Researcher: The target is the ribosomal processing cysteine protease Prp from Clostridia: MITAKIFRNSRGAVSGFEISGHAGYAEHGGDIVCAAVSAIAYTAAGYFSEKKCGEKPFEYSEREGFMKLSAPQIGTEASEDRAAADAVLEAAVIGLKQIALSYGTEYIKVID

The starting nanobody, numbered sequentially along its chain, is: QLQLVESGGGLVQAGGSMRLSCAASGTGPIGRMGWHRQAPGKQRELVARILFVLASYDDSVKGRFTISRDNTKNTVYLQMNSLKVEDTAVYYCAATSSGSFASSTRFDYWGQGTQVTVSS

Computed backbone of the complex, before any changes:
Amino acid sequence: MITAKIFRNSRGAVSGFEISGHAGYAEHGGDIVCAAVSAIAYTAAGYFSEKKCGEKPFEYSEREGFMKLSAPQIGTEASEDRAAADAVLEAAVIGLKQIALSYGTEYIKVID
Amino acid sequence: QLQLVESGGGLVQAGGSMRLSCAASGTGPIGRMGWHRQAPGKQRELVARILFVLASYDDSVKGRFTISRDNTKNTVYLQMNSLKVEDTAVYYCAATSSGSFASSTRFDYWGQGTQVTVSS
């Protein structure tokens, strides 16, 4: 089972997520649930790696069956960078929830 | 078949810097690339890895080593700063087609290795 933990800041916006485990849908790299989750998570992380925004850059760490993304800290003023970051992270969360609905909580659970 | 060729190793004094390069050639998808090292009498250990632009590091090298990748050349680099005697090892380039978080430490292709020796 994959567990996706969603973190939110005081504004209610997504501040990051932590993904761990294995779906157990298939063995030996044929696991389409793990592939789908990886694509969503790495797209969000890749956006911040390419788009260098915020006073404190995003943080990313991984190990076997684990990855964690923390959103960049963007300044106090509303900005296009702020809106884009919020949108990318919310889209990723929506994607994770859609995968959970599609395959069921036996394979993936989103804790928001 | 994917082939990996490392270069840039050698002898350096403690506190110094060195840059390793690894060129990938051949056919097939390349998802993640990384660097491992093996000190005499020890098992090979992961040092750093990169998926496109997303890098991660072993705690022992974090802040001192930087992995980067030129995807247009299928080349990965390891910039090693503030080198310590404990960093002495054979450094191996590695690659896999997998981009899954579930197998982020698994590598299918390996280079021949390049010796890095840090003297006091």

Modeller: All structures and effects on binding here come from computation rather than measurement.

Researcher: What do G99F, S100E and R106K do in the binder's CDR3 loop?

Modeller: Predicted binding is stronger, and this mutant becomes the current lead. All three old residues only graze the target. Now F99 rests against target S38, A39 and Y42, E100 hydrogen-bonds to target H28 and touches C34, and K106 also meets H28. The fuller fit probably helps, though no swap is isolated.

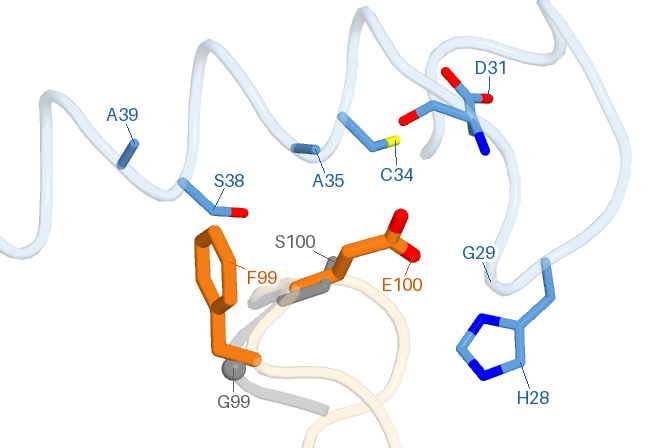
S100E and G99F near target H28, C34, S38 and A39, with old side chains gray, new ones orange and target residues blue. Throughout, dashed lines are the polar contacts of just the one model drawn; the text counts only contacts that most of the models share.

Researcher: What about S56V in CDR2?

Modeller: Predicted binding is about the same, so the swap is set aside. Valine leans on target E62, which serine only brushes, without evident benefit.

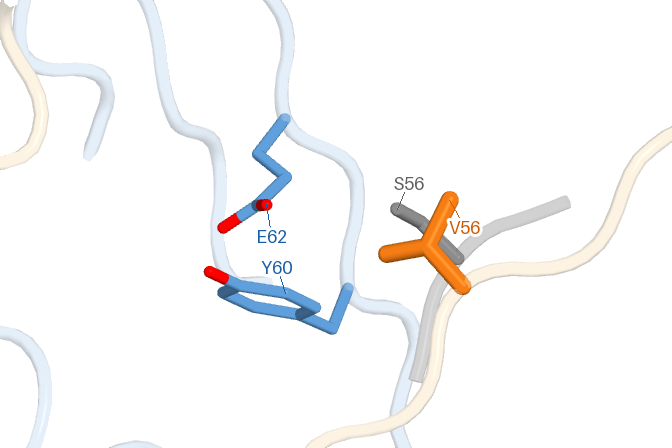
S56V beside target Y60 and E62.

Researcher: And S56V together with G28A in CDR1 and T105D in CDR3?

Modeller: This gives stronger predicted binding, and all three join the current lead. V56 again meets target E62, while binder position 28 still has no steady contact. D105 keeps threonine's backbone hydrogen bond to target E64, but loses the side-chain bond and brings like charges together. Elsewhere, binder E100 gains bonds to the backbone of target G30 and D31, while CDR2 loses hydrogen bonds. These mixed changes don't reveal which swap helps.

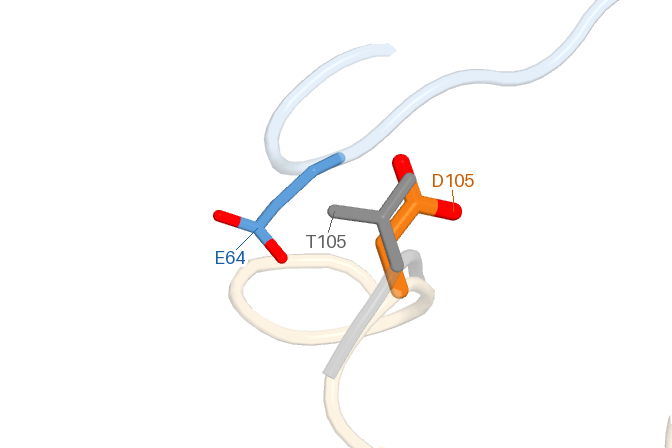
T105D beside target E64.

Researcher: How do E100S, D105T and K106R fare?

Modeller: Predicted binding is weaker. Serine loses glutamate's hydrogen bonds to the backbone of target G29, G30 and D31, and R106 leaves target H28, although T105 regains its side-chain bond to target E64. Backbone NH groups suit a carboxylate, so losing E100 is a plausible cause.

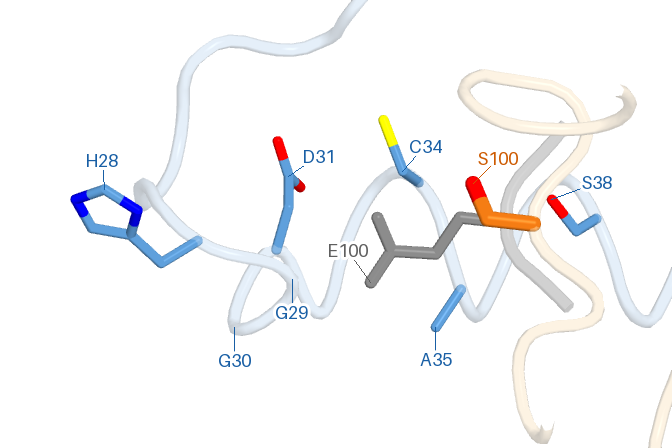
E100S near target G29, G30, D31 and C34.

Researcher: What happens with F101N, S103Q and K106Q in CDR3?

Modeller: They weaken predicted binding. Binder F101 fills a largely hydrophobic pocket that includes target I2, I19, V37, F66 and M67. Asparagine trades that packing for hydrogen bonds to the target backbone, probably a poor exchange. Q103 loses serine's bond to target H28, and Q106 turns from H28 to target E64.

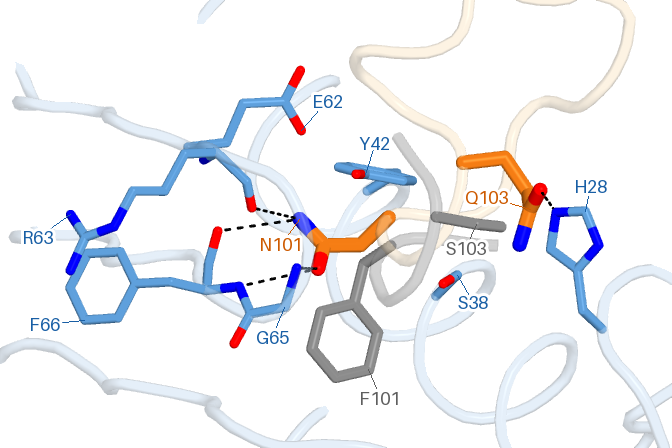
F101N and S103Q with target H28, S38, Y42 and F66.

Researcher: And E100S, A102M and D105S?

Modeller: Here predicted binding is much weaker. S100 bonds to target S38 instead of the G29–D31 loop, and S105 nearly lets go of target E64. Where A102 touches target H22, methionine reaches I2 and C34, both of which binder F101 stops contacting. The neighbours may be competing for one pocket.

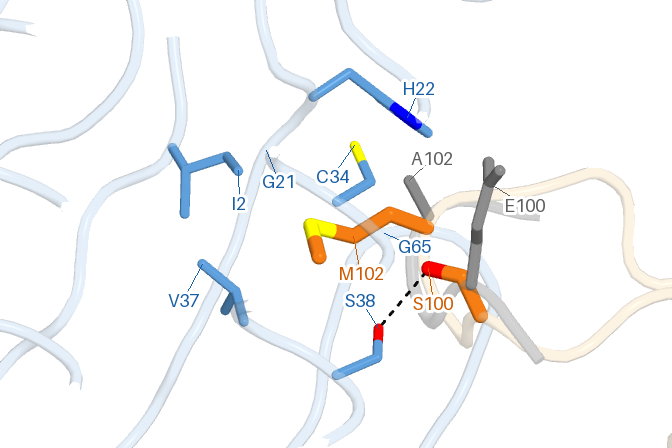
A102M and E100S near target I2, H22, C34 and S38.

Researcher: What do S104A, D105T and K106R give?

Modeller: Weaker predicted binding. Alanine lacks the hydroxyl that S104 bonds to the backbone of target E64, and R106 only skims target H28. T105 recovers its side-chain bond to E64, apparently without making up the difference.

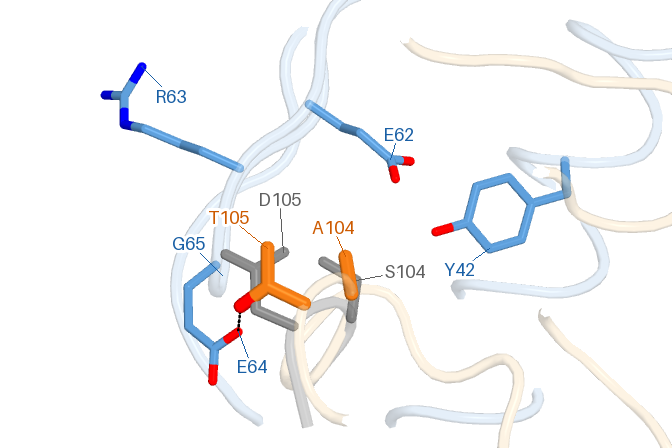
S104A and D105T near target E62, R63 and E64.

Researcher: How about E100D, D105Y and K106R?

Modeller: Binding is predicted to weaken. D100 keeps the charge and still touches target C34, but loses the loop hydrogen bonds, perhaps because it is a carbon shorter. Y105 lies against target R63 and E64 without the old backbone bond, while R106 adds a bond to target H28.

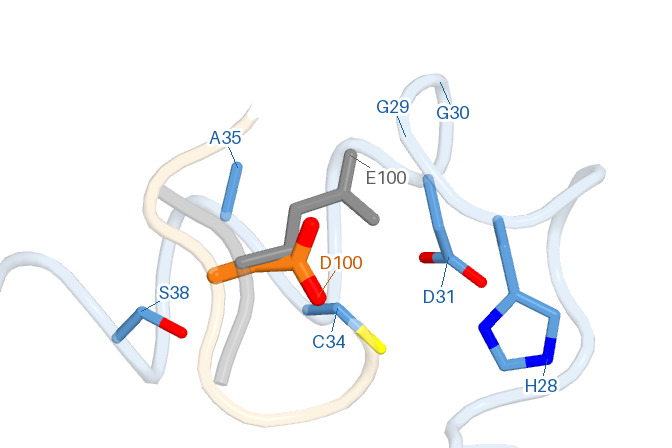
E100D near target G29, G30, D31 and C34.

Researcher: And E100W alone?

Modeller: Predicted binding becomes far weaker. Tryptophan lies along target G29, G30 and D31 but makes none of glutamate's hydrogen bonds. This single swap suggests that the loop needs a hydrogen-bond acceptor, and that covering it with bulk is no substitute.

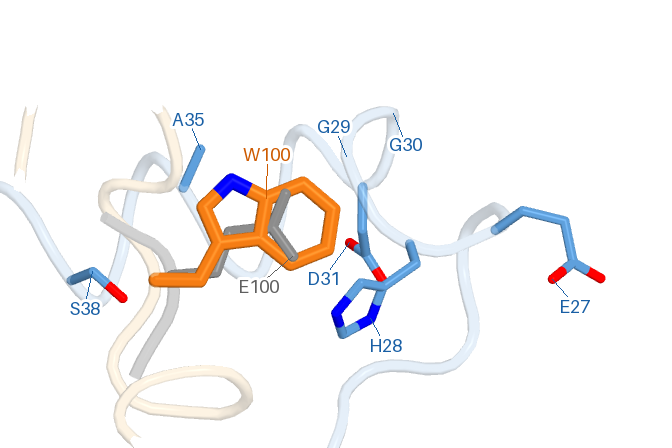
E100W near target G29, G30, D31 and A35.

Researcher: What does D108Y do, further along CDR3?

Modeller: It makes predicted binding weaker. Aspartate grazes target H28, whereas tyrosine has no lasting contact. Binder E100 and S103 lose their bonds to target G30 and H28 respectively, so D108 may help position CDR3.

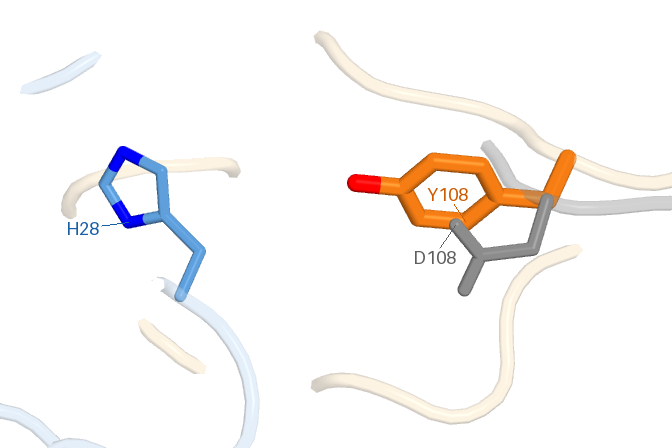
D108Y near target H28.

Researcher: What about E100W, F101L and A102Y together?

Modeller: This mutant has much weaker predicted binding. W100 again lacks the loop bonds. L101 still touches target Y42 and M67 but no longer reaches I2, I19 or F66, while Y102 extends beyond target H22 to C34 and G65. E100W alone is already very costly, so the other swaps' share is unclear.

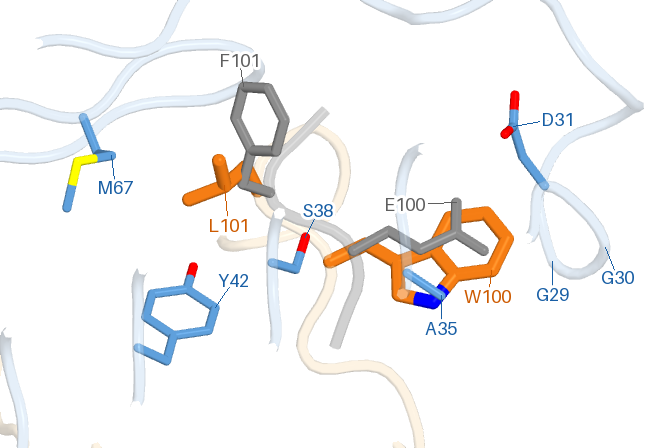
F101L and E100W with target G29, D31, Y42 and M67.

Researcher: And R32I in CDR1, with T96Y and F99V in CDR3?

Modeller: Predicted binding is far weaker. I32 loses arginine's hydrogen bond to target Y42, and the smaller V99 gives up close contact with target S38, A39 and Y42. Y96 gains a bond to target H28, which threonine hardly reaches, but the losses seem to outweigh it.

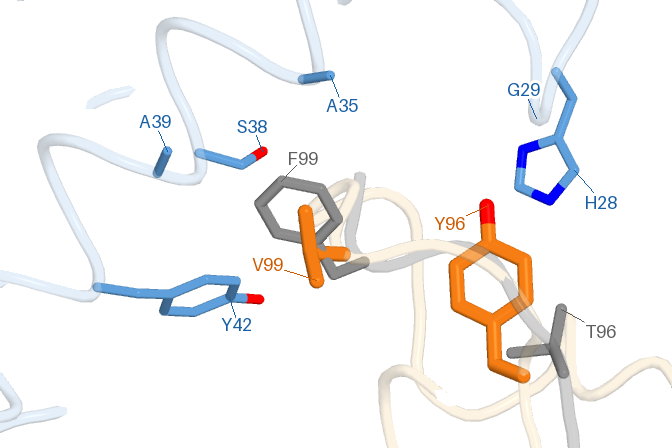
F99V and T96Y near target H28, S38, A39 and Y42.

Researcher: How does R49H in CDR2 compare?

Modeller: It greatly weakens predicted binding. Arginine forms a salt bridge with target E62, which the shorter, mostly neutral histidine scarcely reaches. That charge pair is probably important, though binder F101 also loses its backbone bond to target G65.

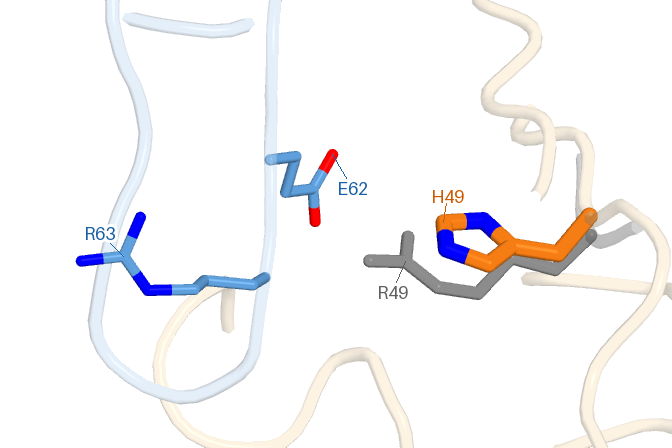
R49H beside target E62 and R63.

Researcher: And S98D in CDR3?

Modeller: Predicted binding comes out weaker. Aspartate hydrogen-bonds to target H28 and rests on G29, both only brushed by serine. These added contacts don't explain the result.

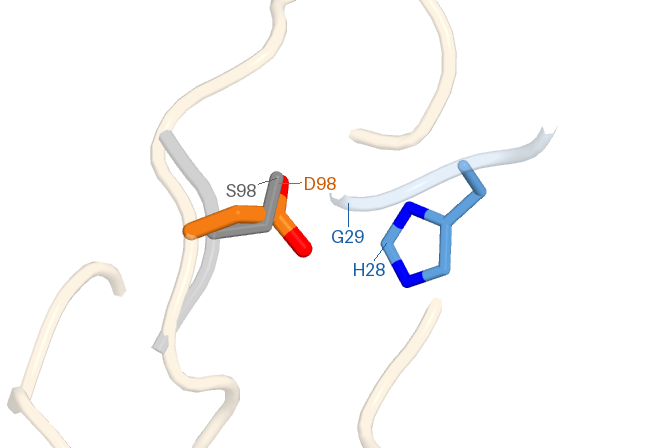
S98D beside target H28 and G29.

Researcher: What follows from R32L, E100S and K106Q?

Modeller: Much weaker predicted binding. L32 cannot make arginine's bond to target Y42, S100 loses hold of the target's G29–D31 loop, and Q106 moves from target H28 to E64. Removing polar anchors from separate loops may compound the cost.

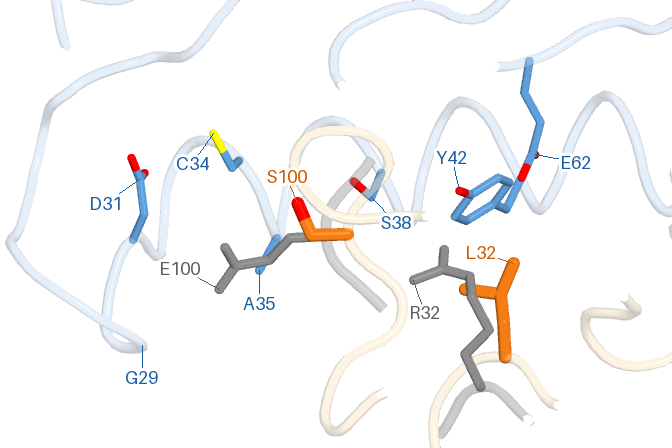
E100S and R32L with target G29, D31, Y42 and E62.

Researcher: What about L54W in CDR2, with T96A and S104A?

Modeller: The combination weakens predicted binding. W54 keeps leucine's contacts with target Y42 and A45 and adds S49, F58 and Y60. A96 loses a faint touch on target H28, and A104 loses the bond to target E64. Both mutants containing S104A fall behind, but neither isolates it.

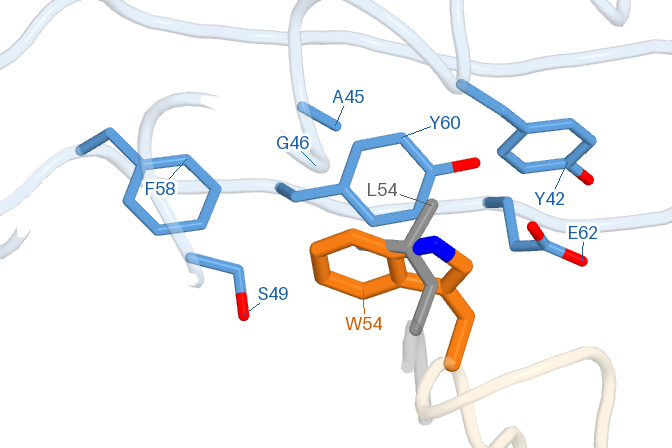
L54W among target Y42, A45, S49, F58 and Y60.

Researcher: And S103A by itself?

Modeller: Predicted binding is weaker. Alanine still sits against target H28 but cannot hydrogen-bond to it, which points to serine's hydroxyl as the useful part.

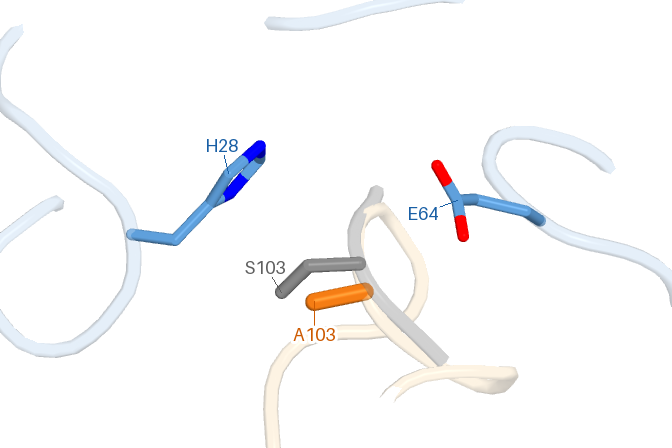
S103A near target H28 and E64.

Researcher: What does G31A do in CDR1?

Modeller: It strengthens predicted binding and joins the current lead. Neither residue makes steady target contact. Binder F101 gains packing against target S38, while binder F99 loses it against target Y42. Alanine may restrain a flexible loop, but the contacts offer no clear explanation.

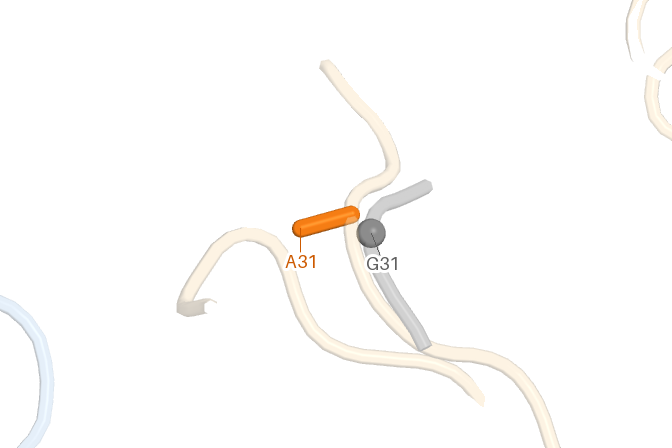
G31A, with no target residue close enough to be drawn.

Researcher: And K106R alone?

Modeller: Predicted binding is essentially unchanged, so lysine stays. Both long, positive side chains rest against target H28. This suggests that the accompanying swaps mattered more in earlier K106R mutants, although those lacked G31A.

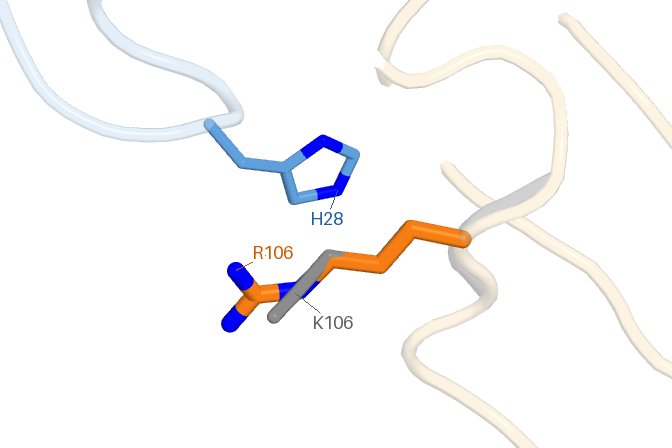
K106R beside target H28.

Researcher: Which design is best overall?

Modeller: The current lead, with much stronger predicted binding than the start and a confidently modelled interface. It carries G28A, G31A, S56V, G99F, S100E, T105D and R106K: QLQLVESGGGLVQAGGSMRLSCAASGTAPIARMGWHRQAPGKQRELVARILFVLAVYDDSVKGRFTISRDNTKNTVYLQMNSLKVEDTAVYYCAATSSFEFASSDKFDYWGQGTQVTVSS

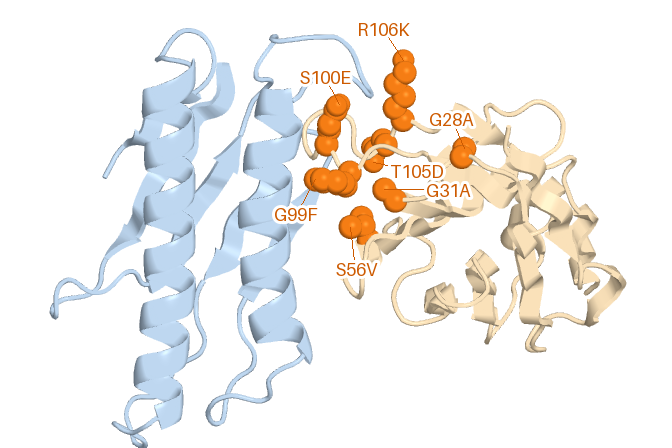
The final complex, with the target pale blue, the binder pale orange and side chains that differ from the start as orange spheres.

Researcher: So what does this target want from a binder?

Modeller: The predictions most clearly favor glutamate at binder position 100, reaching the backbone of target G29–D31, and arginine at 49, pairing with target E62. Single swaps also support serine at 103 and aspartate at 108, both near target H28, and alanine over glycine at 31.

Combined swaps suggest, less firmly, phenylalanine at 101 for the hydrophobic pocket, phenylalanine at 99 against the target helix, arginine at 32 for target Y42, and a small residue at 102. Position 106 accepts lysine or arginine.

The predictions argue against shortening binder E100 or R49, putting tryptophan at 100 or aspartate at 98, and trading well-placed hydrogen bonds for bulk.